# Antibody variants against a CopY family transcriptional regulator

The target is a CopY family transcriptional regulator from an unclassified Streptomyces, possibly just one domain of it: MADRTTGGAGHSRRRGRGALEAEMLGALRQASTPATVGWVQERLGGDLAYTTVMTILTRLHAKGAVVRERVGQSFQWTLISRGAP

The starting Fv, numbered sequentially along each chain (H: heavy, L: light; unprefixed residues are the target's): VH: QVQLQQPGTELVNPGASLKMSCKTSGYTFTRYFMHWVKQTPGQGLEWIGAIIPMEGKASYSQKFKGKATLTTDTSSSTAYMQLSSLTSEDSAVYYCARRGDSGFGYWGQGTSVTVSS VL: QIVLTQSPSSLAVSVGEKVTLSCKSSQSLFDSILNKNRLAWYQQKSGRSPKLLLHWASTRDSGVPDRFTGSGSGTDFTLTISSVKAEDLAVYYCQQSAPTPRTFGGGTKLEIK

Folding the sequences together gives this model.
Amino acid sequence: MADRTTGGAGHSRRRGRGALEAEMLGALRQASTPATVGWVQERLGGDLAYTTVMTILTRLHAKGAVVRERVGQSFQWTLISRGAP
Amino acid sequence: QVQLQQPGTELVNPGASLKMSCKTSGYTFTRYFMHWVKQTPGQGLEWIGAIIPMEGKASYSQKFKGKATLTTDTSSSTAYMQLSSLTSEDSAVYYCARRGDSGFGYWGQGTSVTVSS
Amino acid sequence: QIVLTQSPSSLAVSVGEKVTLSCKSSQSLFDSILNKNRLAWYQQKSGRSPKLLLHWASTRDSGVPDRFTGSGSGTDFTLTISSVKAEDLAVYYCQQSAPTPRTFGGGTKLEIK
Repeated sequence: MADRTTGGAGHSRRRGRGALEAEMLGALRQASTPATVGWVQERLGGDLAYTTVMTILTRLHAKGAVVRERVGQSFQWTLISRGAP
Repeated sequence: QVQLQQPGTELVNPGASLKMSCKTSGYTFTRYFMHWVKQTPGQGLEWIGAIIPMEGKASYSQKFKGKATLTTDTSSSTAYMQLSSLTSEDSAVYYCARRGDSGFGYWGQGTSVTVSS
Repeated sequence: QIVLTQSPSSLAVSVGEKVTLSCKSSQSLFDSILNKNRLAWYQQKSGRSPKLLLHWASTRDSGVPDRFTGSGSGTDFTLTISSVKAEDLAVYYCQQSAPTPRTFGGGTKLEIK
């Protein structure tokens, strides 16, 4: 006899990508200088891997929400809406 | 499963340099910051700095700039801290630590450094 | 940098008693982007490394007994041990991660009578 009770917790225990994007944009808005992936990773908390943050920032760049600039071995990221005066 | 392994004790002379290791296992070393913390009986716990291997760039508390240098070796999944120009004030236990969700969820056992006269 | 002031410096209690430890921050630890307070609590037993108890002020780390609870927000935080056990003999530290540098409180030493 099969019991079809589904535990319908559709939400993950972690933030969704839309929530992470919003948090990253908020963090970049508050940053006083261009930010590195590592800085964003440390600011947001959670068990976020560096590559996850990189993937999302790259997506935001493709959408035109941020710009990136190579500085040494890493990229620095800034919010386009914080553009120069 | 996540393990951070540090040497237990180091006895060193004043004026010398010391490079201590934090060998990691149980996670992808390059994807997370490694933090370093100093502990003394009188000053408690002090954050020294952090490094993430993917960027190769460290950040430091102002107090430890010029004293500590953080590096990594990705081929051996090992983080290093070098302390320069040792004095008796550098006698302490030094921890490596990795963040979990927001706090330091993983700690090495600490390296007890004694700077003798 | 943010200064964390813990009180009391030490205390001694009997097994089964309730203990409340204070951590006060010189600046708010509330993160309006994350809607969370950036404070952690650690337990350190003699000769051992610190062990994370709570993060985000009130979230227990995995495996931490439910007699440990965290509360507070902004600048005032507490760690409560509802019924102290002999194994709770330790120094307890708070830590903020609101900005760099991360800073720790001076600790509270809990002794068992």

All structures and effects on binding described here are computed, not measured.

1. Relative to the starting design, H:p.Arg99Gly + L:p.Asp31Ser + L:p.Ser32Asn + L:p.Pro99Thr is predicted to strongly disfavor complex formation. H:Arg99 forms a salt bridge with Glu42 and hydrogen-bonds to the backbone of Gln41, Glu42 and Gly46, while L:Asp31 pairs with Arg43. The other two positions contribute little contact. The variant has no reliable pose, plausibly because both charge pairs disappear, though no single change can be blamed.

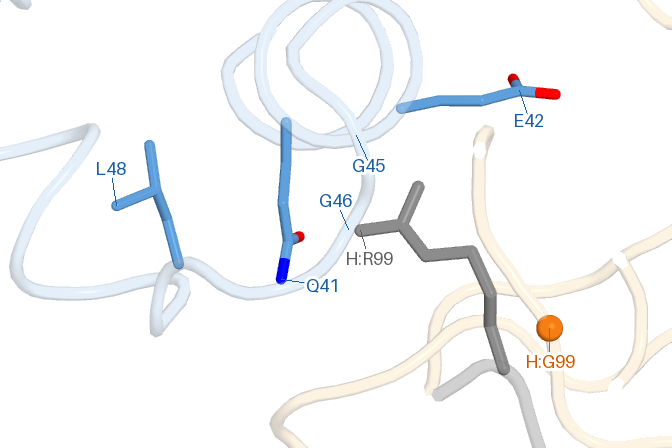
H:p.Arg99Gly near Gln41, Glu42, Gly45 and Gly46, with the old side chain gray, the new one orange and target residues blue. The close-ups each come from a single predicted structure, whose polar contacts are dashed; only those that persist from model to model count as bonds in the text.

2. The L:p.Arg38Asn variant is predicted to associate far less readily than the starting design. L:Arg38, in CDR-L1, hydrogen-bonds to the backbone of Glu42 and Arg43, despite sitting near Arg43's like charge. With asparagine, the binding mode becomes uncertain. A short polar side chain may neither reach that backbone nor fill the space.

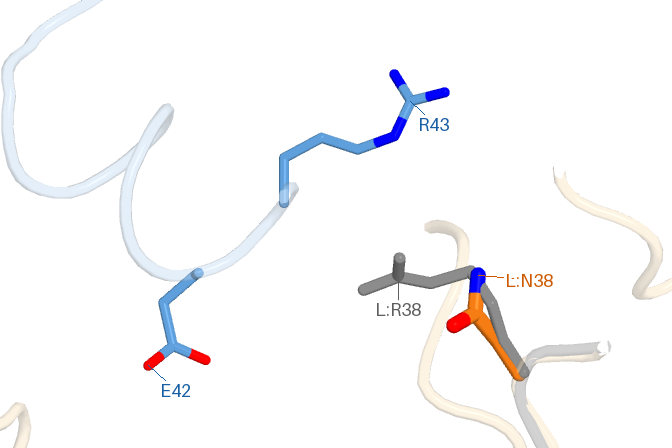
L:p.Arg38Asn overlaid on the earlier pose, beside Glu42 and Arg43.

3. With L:p.Asp31Gly in place, predicted binding falls sharply. Glycine removes the carboxylate that pairs with Arg43, and no dependable complex emerges. The salt bridge probably matters, although glycine may also loosen CDR-L1.

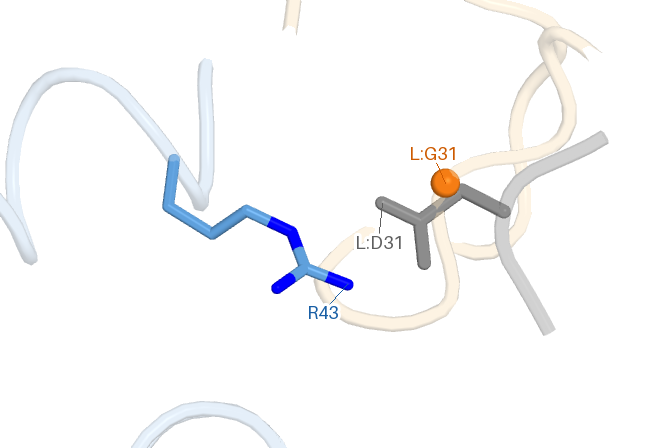
L:p.Asp31Gly overlaid on the earlier pose, beside Arg43.

4. As far as modelled binding goes, H:p.Glu55Asp is highly detrimental. H:Glu55, in CDR-H2, lies against Tyr50 and hydrogen-bonds to the backbone of Val37 and Gly38, at the start of a helix, where free amide groups welcome a carboxylate. Aspartate keeps the charge but is a carbon shorter, so it may fall short. The variant cannot be placed with confidence.

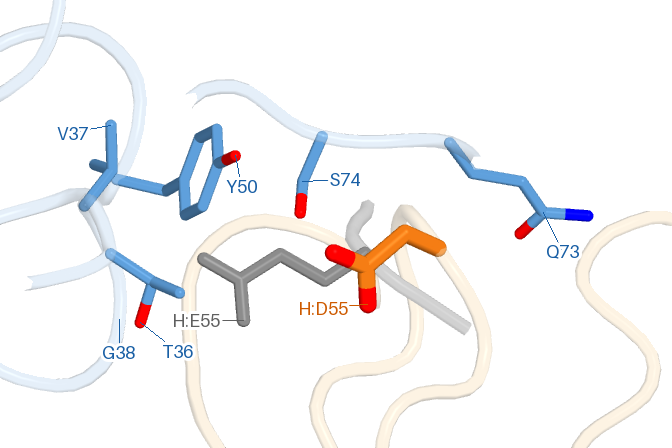
H:p.Glu55Asp overlaid on the earlier pose, near Val37, Gly38 and Tyr50.

5. The affinity of H:p.Phe33Tyr + H:p.Met54Tyr + H:p.Arg99Gly + L:p.Ile33Leu is estimated to be far below that of the starting design. Originally, H:Phe33 rests on Gly38 and Glu42, H:Met54 on Tyr50, and L:Ile33 on Glu23, Gly26, Ala27 and Gln30. The variant reshapes these surfaces and yields no trustworthy pose. Losing H:Arg99 is again a suspect, but is not isolated.

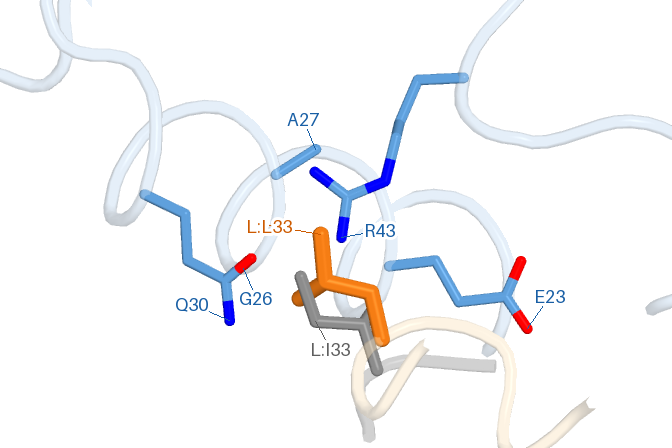
L:p.Ile33Leu overlaid on the earlier pose, near Glu23, Gly26, Ala27 and Gln30.

6. The predicted effect of H:p.Gly100Asp on binding is a large reduction. H:Gly100, in CDR-H3, only grazes Gly46 and Asp47. Aspartate leaves the pose unresolved, perhaps because it crowds this target loop or is repelled by Asp47.

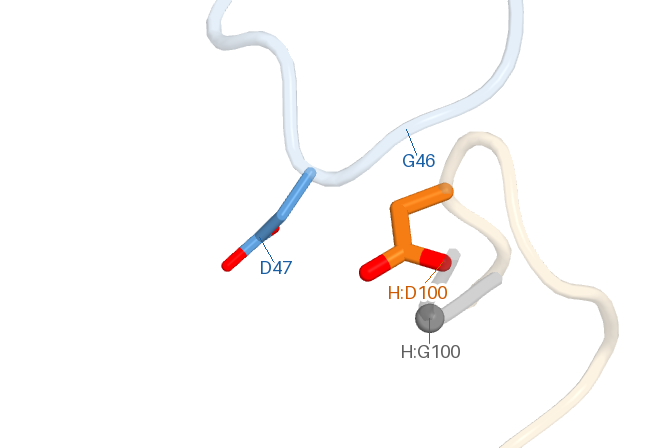
H:p.Gly100Asp overlaid on the earlier pose, beside Gly46 and Asp47.

7. Relative to the starting design, H:p.Ser102Gly is predicted to strongly favor complex formation. Neither residue makes a lasting target contact, and H:Arg99 and H:Asp101 each give up a hydrogen bond to the Gly46 backbone. The contacts therefore do not explain the gain; glycine may let CDR-H3 adopt a less strained shape. This variant becomes the best design so far.

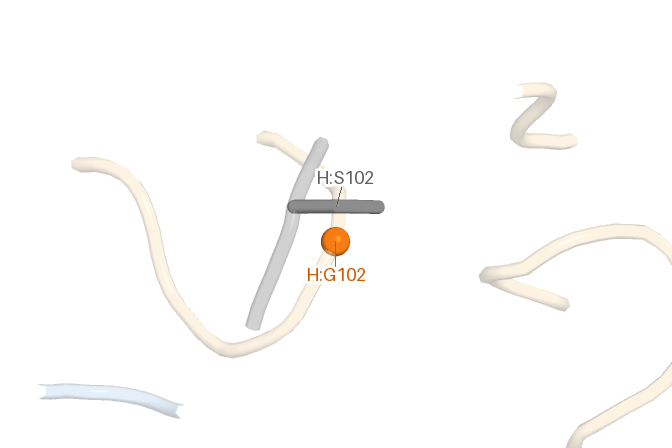
H:p.Ser102Gly, with no target residue near enough to be drawn.

8. The H:p.Met54Tyr + L:p.Ile33Leu + L:p.Arg38Glu + L:p.Arg102Tyr variant is expected to associate much less readily than the best design so far. It replaces the residues that pack against Tyr50 and the Glu23 helix, L:Arg38 with its bond to the Arg43 backbone, and L:Arg102 with its salt bridge to Glu42. No convincing pose results. Shedding positive charge while adding an acid near Glu42 may hurt, but the changes cannot be separated.

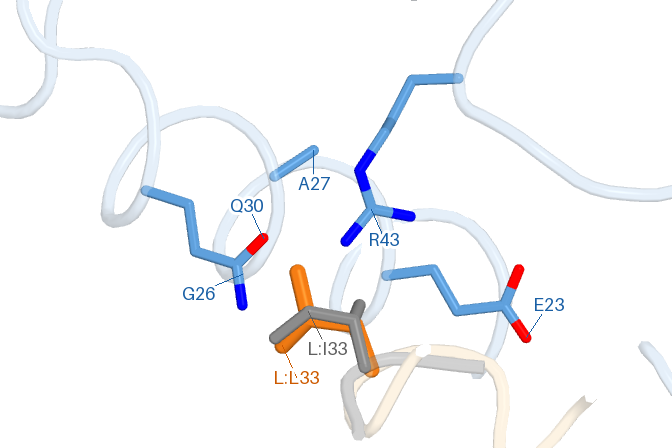
L:p.Ile33Leu overlaid on the earlier pose, near Glu23, Gly26, Gln30 and Arg43.

9. With H:p.Phe33Gln in place, predicted binding stays about level. The CDR-H1 phenylalanine packs against Gly38 and Glu42. Glutamine still lies against Glu42 and adds hydrogen bonds to Gln41 and the Gly38 backbone. Elsewhere, H:Arg31 lets go of Thr51 and H:Glu55 loses its bond to Thr36, so gains and losses may cancel. The change is not kept.

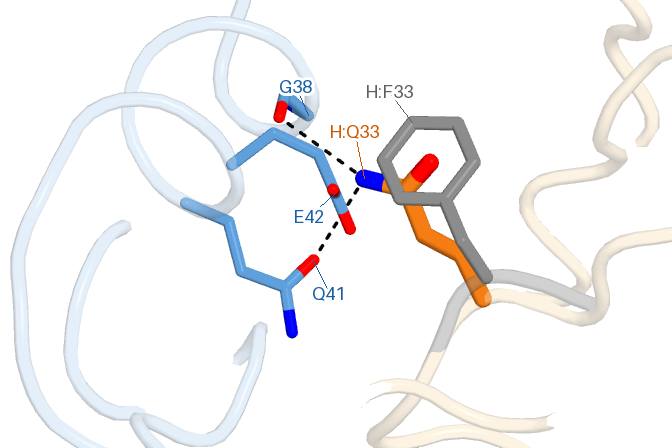
H:p.Phe33Gln with Gly38, Gln41 and Glu42.

10. For computed binding, H:p.Arg99Tyr is highly detrimental. In the best design so far, H:Arg99 packs against Glu42 and hydrogen-bonds to the backbone of Gln41 and Leu44. Tyrosine merely leans on Gly45, and the antibody shifts, breaking the H:His35 bond to Glu42 and the H:Arg98 salt bridge with Asp47. A rigid, neutral ring seems a poor substitute for a flexible cation among the carbonyls at this helix end.

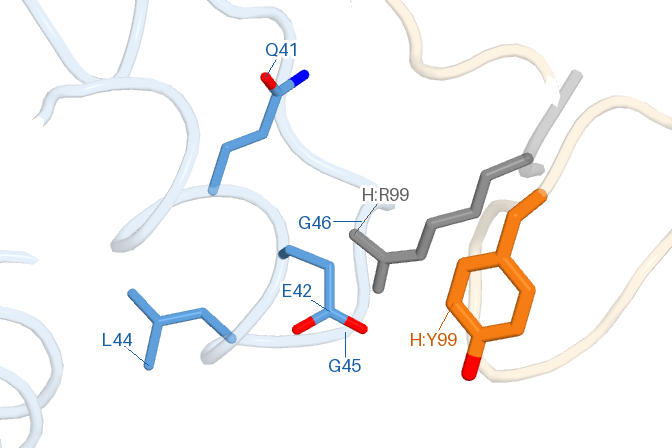
H:p.Arg99Tyr with Gln41, Glu42, Leu44 and Gly45.

11. The affinity of H:p.Met54Tyr + H:p.Arg99Gly + L:p.Ile33Leu + L:p.Pro99Thr is estimated to be much lower than that of the best design so far. Glycine cannot make H:Arg99's side-chain bonds, the packing at Tyr50 and the Glu23 helix is altered, and L:Pro99, which only brushes Arg43, is replaced. The pose is again undetermined. This fits a need for H:Arg99 without clearing the other changes.

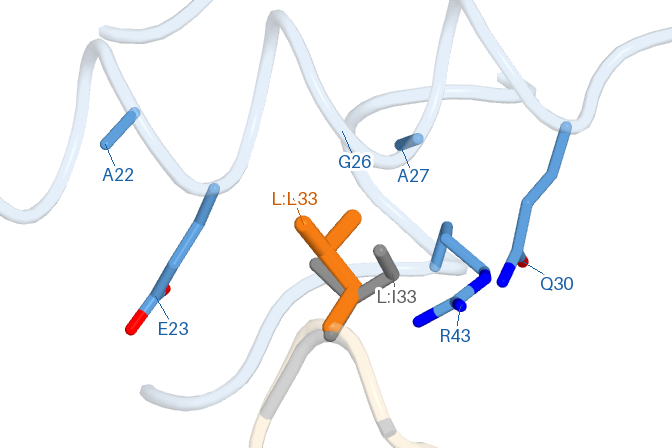
L:p.Ile33Leu overlaid on the earlier pose, near Glu23, Gly26, Ala27 and Gln30.

12. The modelled effect of H:p.Glu55Ile on binding is a steep reduction. H:Glu55 now hydrogen-bonds to Thr36 and Tyr50 as well as the Val37 and Gly38 backbone. Isoleucine's side chain can accept none of these bonds, and no reliable pose is found. Hydrophobic bulk apparently cannot serve this polar site.

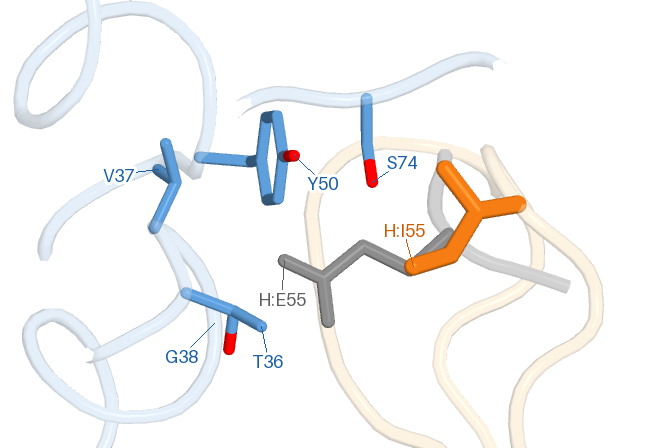
H:p.Glu55Ile overlaid on the earlier pose, near Thr36, Val37, Gly38 and Tyr50.

13. Relative to the best design so far, H:p.Arg31Gly + H:p.Ile52Val + H:p.Arg99Lys + L:p.Arg102Tyr is predicted to disfavor complex formation. H:Gly31 retains the backbone bonds to Gln41 and Tyr50 but loses Ala49 and Thr51, while H:Val52 still touches Tyr50. H:Lys99 forms a salt bridge with Glu42 but lacks arginine's bonds to the target backbone. L:Tyr102 trades a salt bridge with Glu42 for a hydrogen bond. Any of these losses could contribute.

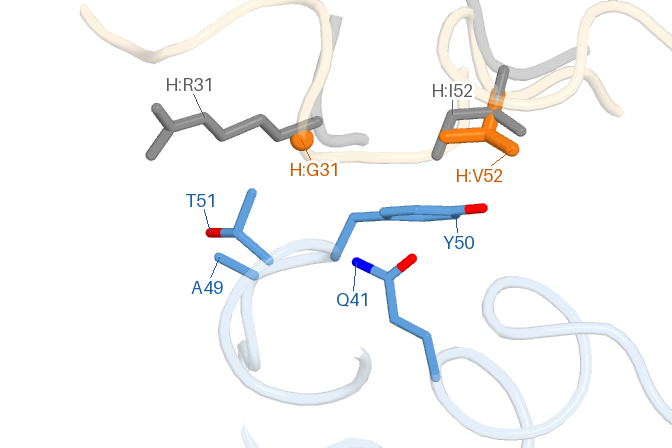
H:p.Arg31Gly and H:p.Ile52Val with Gln41, Ala49, Tyr50 and Thr51.

14. The H:p.Glu55Asp variant, now built on H:Gly102, is predicted to associate far less readily than the best design so far. Glutamate's network with Thr36, Val37, Gly38 and Tyr50 again gives way to an uncertain pose. The same result on both backgrounds suggests that reach matters as well as charge.

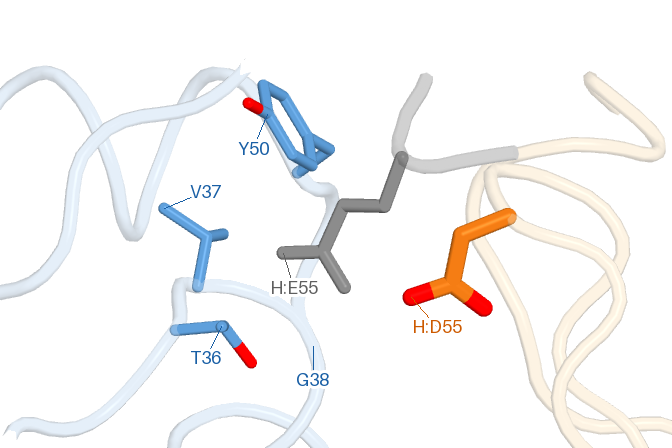
H:p.Glu55Asp with Thr36, Val37, Gly38 and Tyr50.

15. With H:p.Arg31Asp in place, predicted binding rises. Aspartate preserves this CDR-H1 position's contacts with Gln41, Ala49, Tyr50 and Thr51 and adds hydrogen bonds to the backbone of Tyr50 and Thr51. These residues begin a helix, so the carboxylate probably caps exposed amide groups, which arginine's side chain cannot do. H:Arg99 regains its bond to Gly46, while H:Asp101 loses its hold there. The change is carried forward.

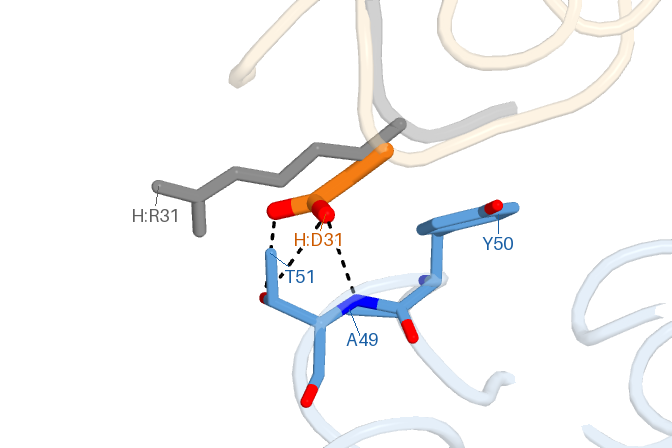
H:p.Arg31Asp with Ala49, Tyr50 and Thr51.

16. As far as predicted binding goes, H:p.Asp101Ser + H:p.Gly103Ala + L:p.Arg38Phe + L:p.Arg102Tyr is beneficial. H:Asp101 hardly engages the target, whereas serine hydrogen-bonds to Asp47 and, backbone to backbone, to Gly45. H:Ala103, like the glycine, makes no steady contact. L:Phe38 and L:Tyr102 touch the target only lightly, giving up the arginines' bonds to Glu42 and Arg43, and H:Arg98 loses its salt bridge with Asp47. Removing like charges near Asp47 and Arg43 may outweigh these losses, and phenylalanine may fill space that asparagine could not. No change can be credited alone, and all four are kept.

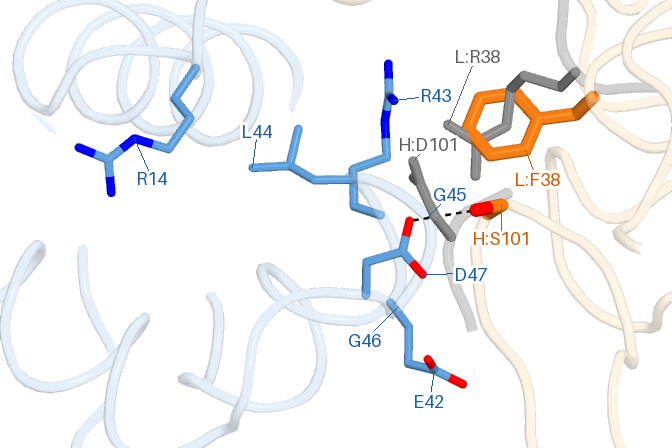
H:p.Asp101Ser and L:p.Arg38Phe with Glu42, Arg43, Gly45 and Asp47.

17. The L:p.Leu34Phe variant's affinity is estimated to be lower than that of the best design so far. The CDR-L1 leucine packs against Glu23 and Leu44, and phenylalanine additionally reaches Ala27 and Arg43. However, L:Ile33 loses Glu23 and Ala27, and H:Arg99 no longer rests on Gly45. The larger ring may displace its neighbor more than it improves the fit. Leucine stays.

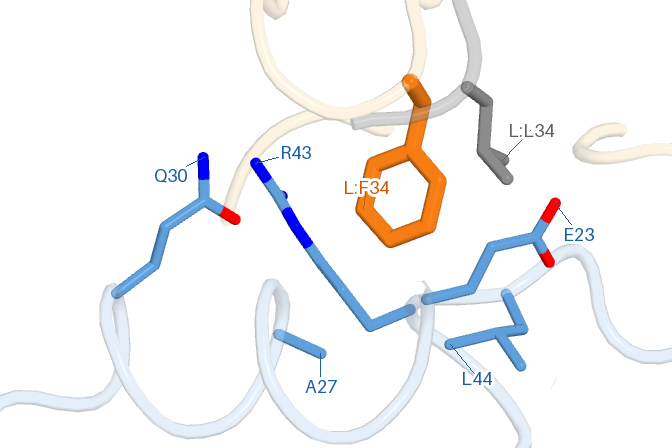
L:p.Leu34Phe with Glu23, Ala27, Arg43 and Leu44.

The best design overall is variant 16, carrying H:p.Arg31Asp + H:p.Asp101Ser + H:p.Ser102Gly + H:p.Gly103Ala + L:p.Arg38Phe + L:p.Arg102Tyr. It has a confidently modelled interface and is predicted to bind far better than the starting design.

Its sequence is: VH: QVQLQQPGTELVNPGASLKMSCKTSGYTFTDYFMHWVKQTPGQGLEWIGAIIPMEGKASYSQKFKGKATLTTDTSSSTAYMQLSSLTSEDSAVYYCARRGSGAFGYWGQGTSVTVSS VL: QIVLTQSPSSLAVSVGEKVTLSCKSSQSLFDSILNKNFLAWYQQKSGRSPKLLLHWASTRDSGVPDRFTGSGSGTDFTLTISSVKAEDLAVYYCQQSAPTPYTFGGGTKLEIK

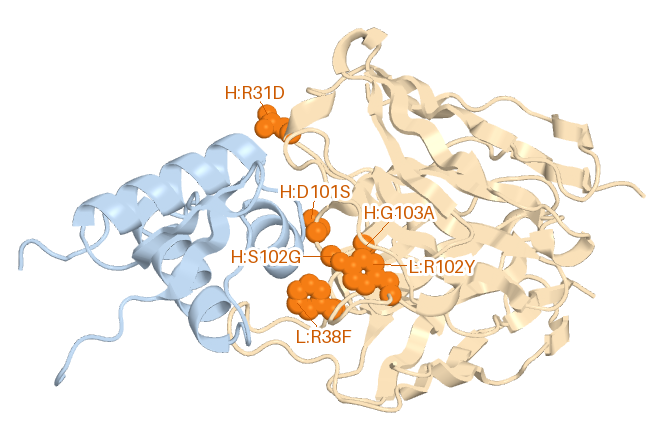
The whole final complex, with the target pale blue, the binder pale orange and side chains that differ from the start as orange spheres.

Against this target, the predictions favor acidic side chains at the starts of two helices: H:Glu55, long enough to reach Val37 and Gly38, and H:Asp31 at Tyr50 and Thr51. They also favor H:Arg99 against Glu42 and the nearby backbone, and L:Asp31 opposite Arg43. Along the Gly45 to Asp47 loop, small uncharged CDR-H3 residues do well: H:Gly100, H:Ser101 and H:Gly102, which in the final model also bonds to the Gly45 backbone.

Around these positions, H:His35 hydrogen-bonds to Glu42, H:Ile52 and H:Met54 cover Tyr50, and L:Ile33 and L:Leu34 supply aliphatic packing on the Glu23 helix, though most were never tested alone. H:Phe33 can give way to glutamine, and L:Arg38 and L:Arg102 to aromatic residues, at least alongside the accompanying CDR-H3 changes. The predictions argue against shortening H:Glu55 or making it hydrophobic, replacing H:Arg99, removing the L:Asp31 side chain, substituting asparagine for L:Arg38, putting an acid in place of H:Gly100, and enlarging L:Leu34 to phenylalanine.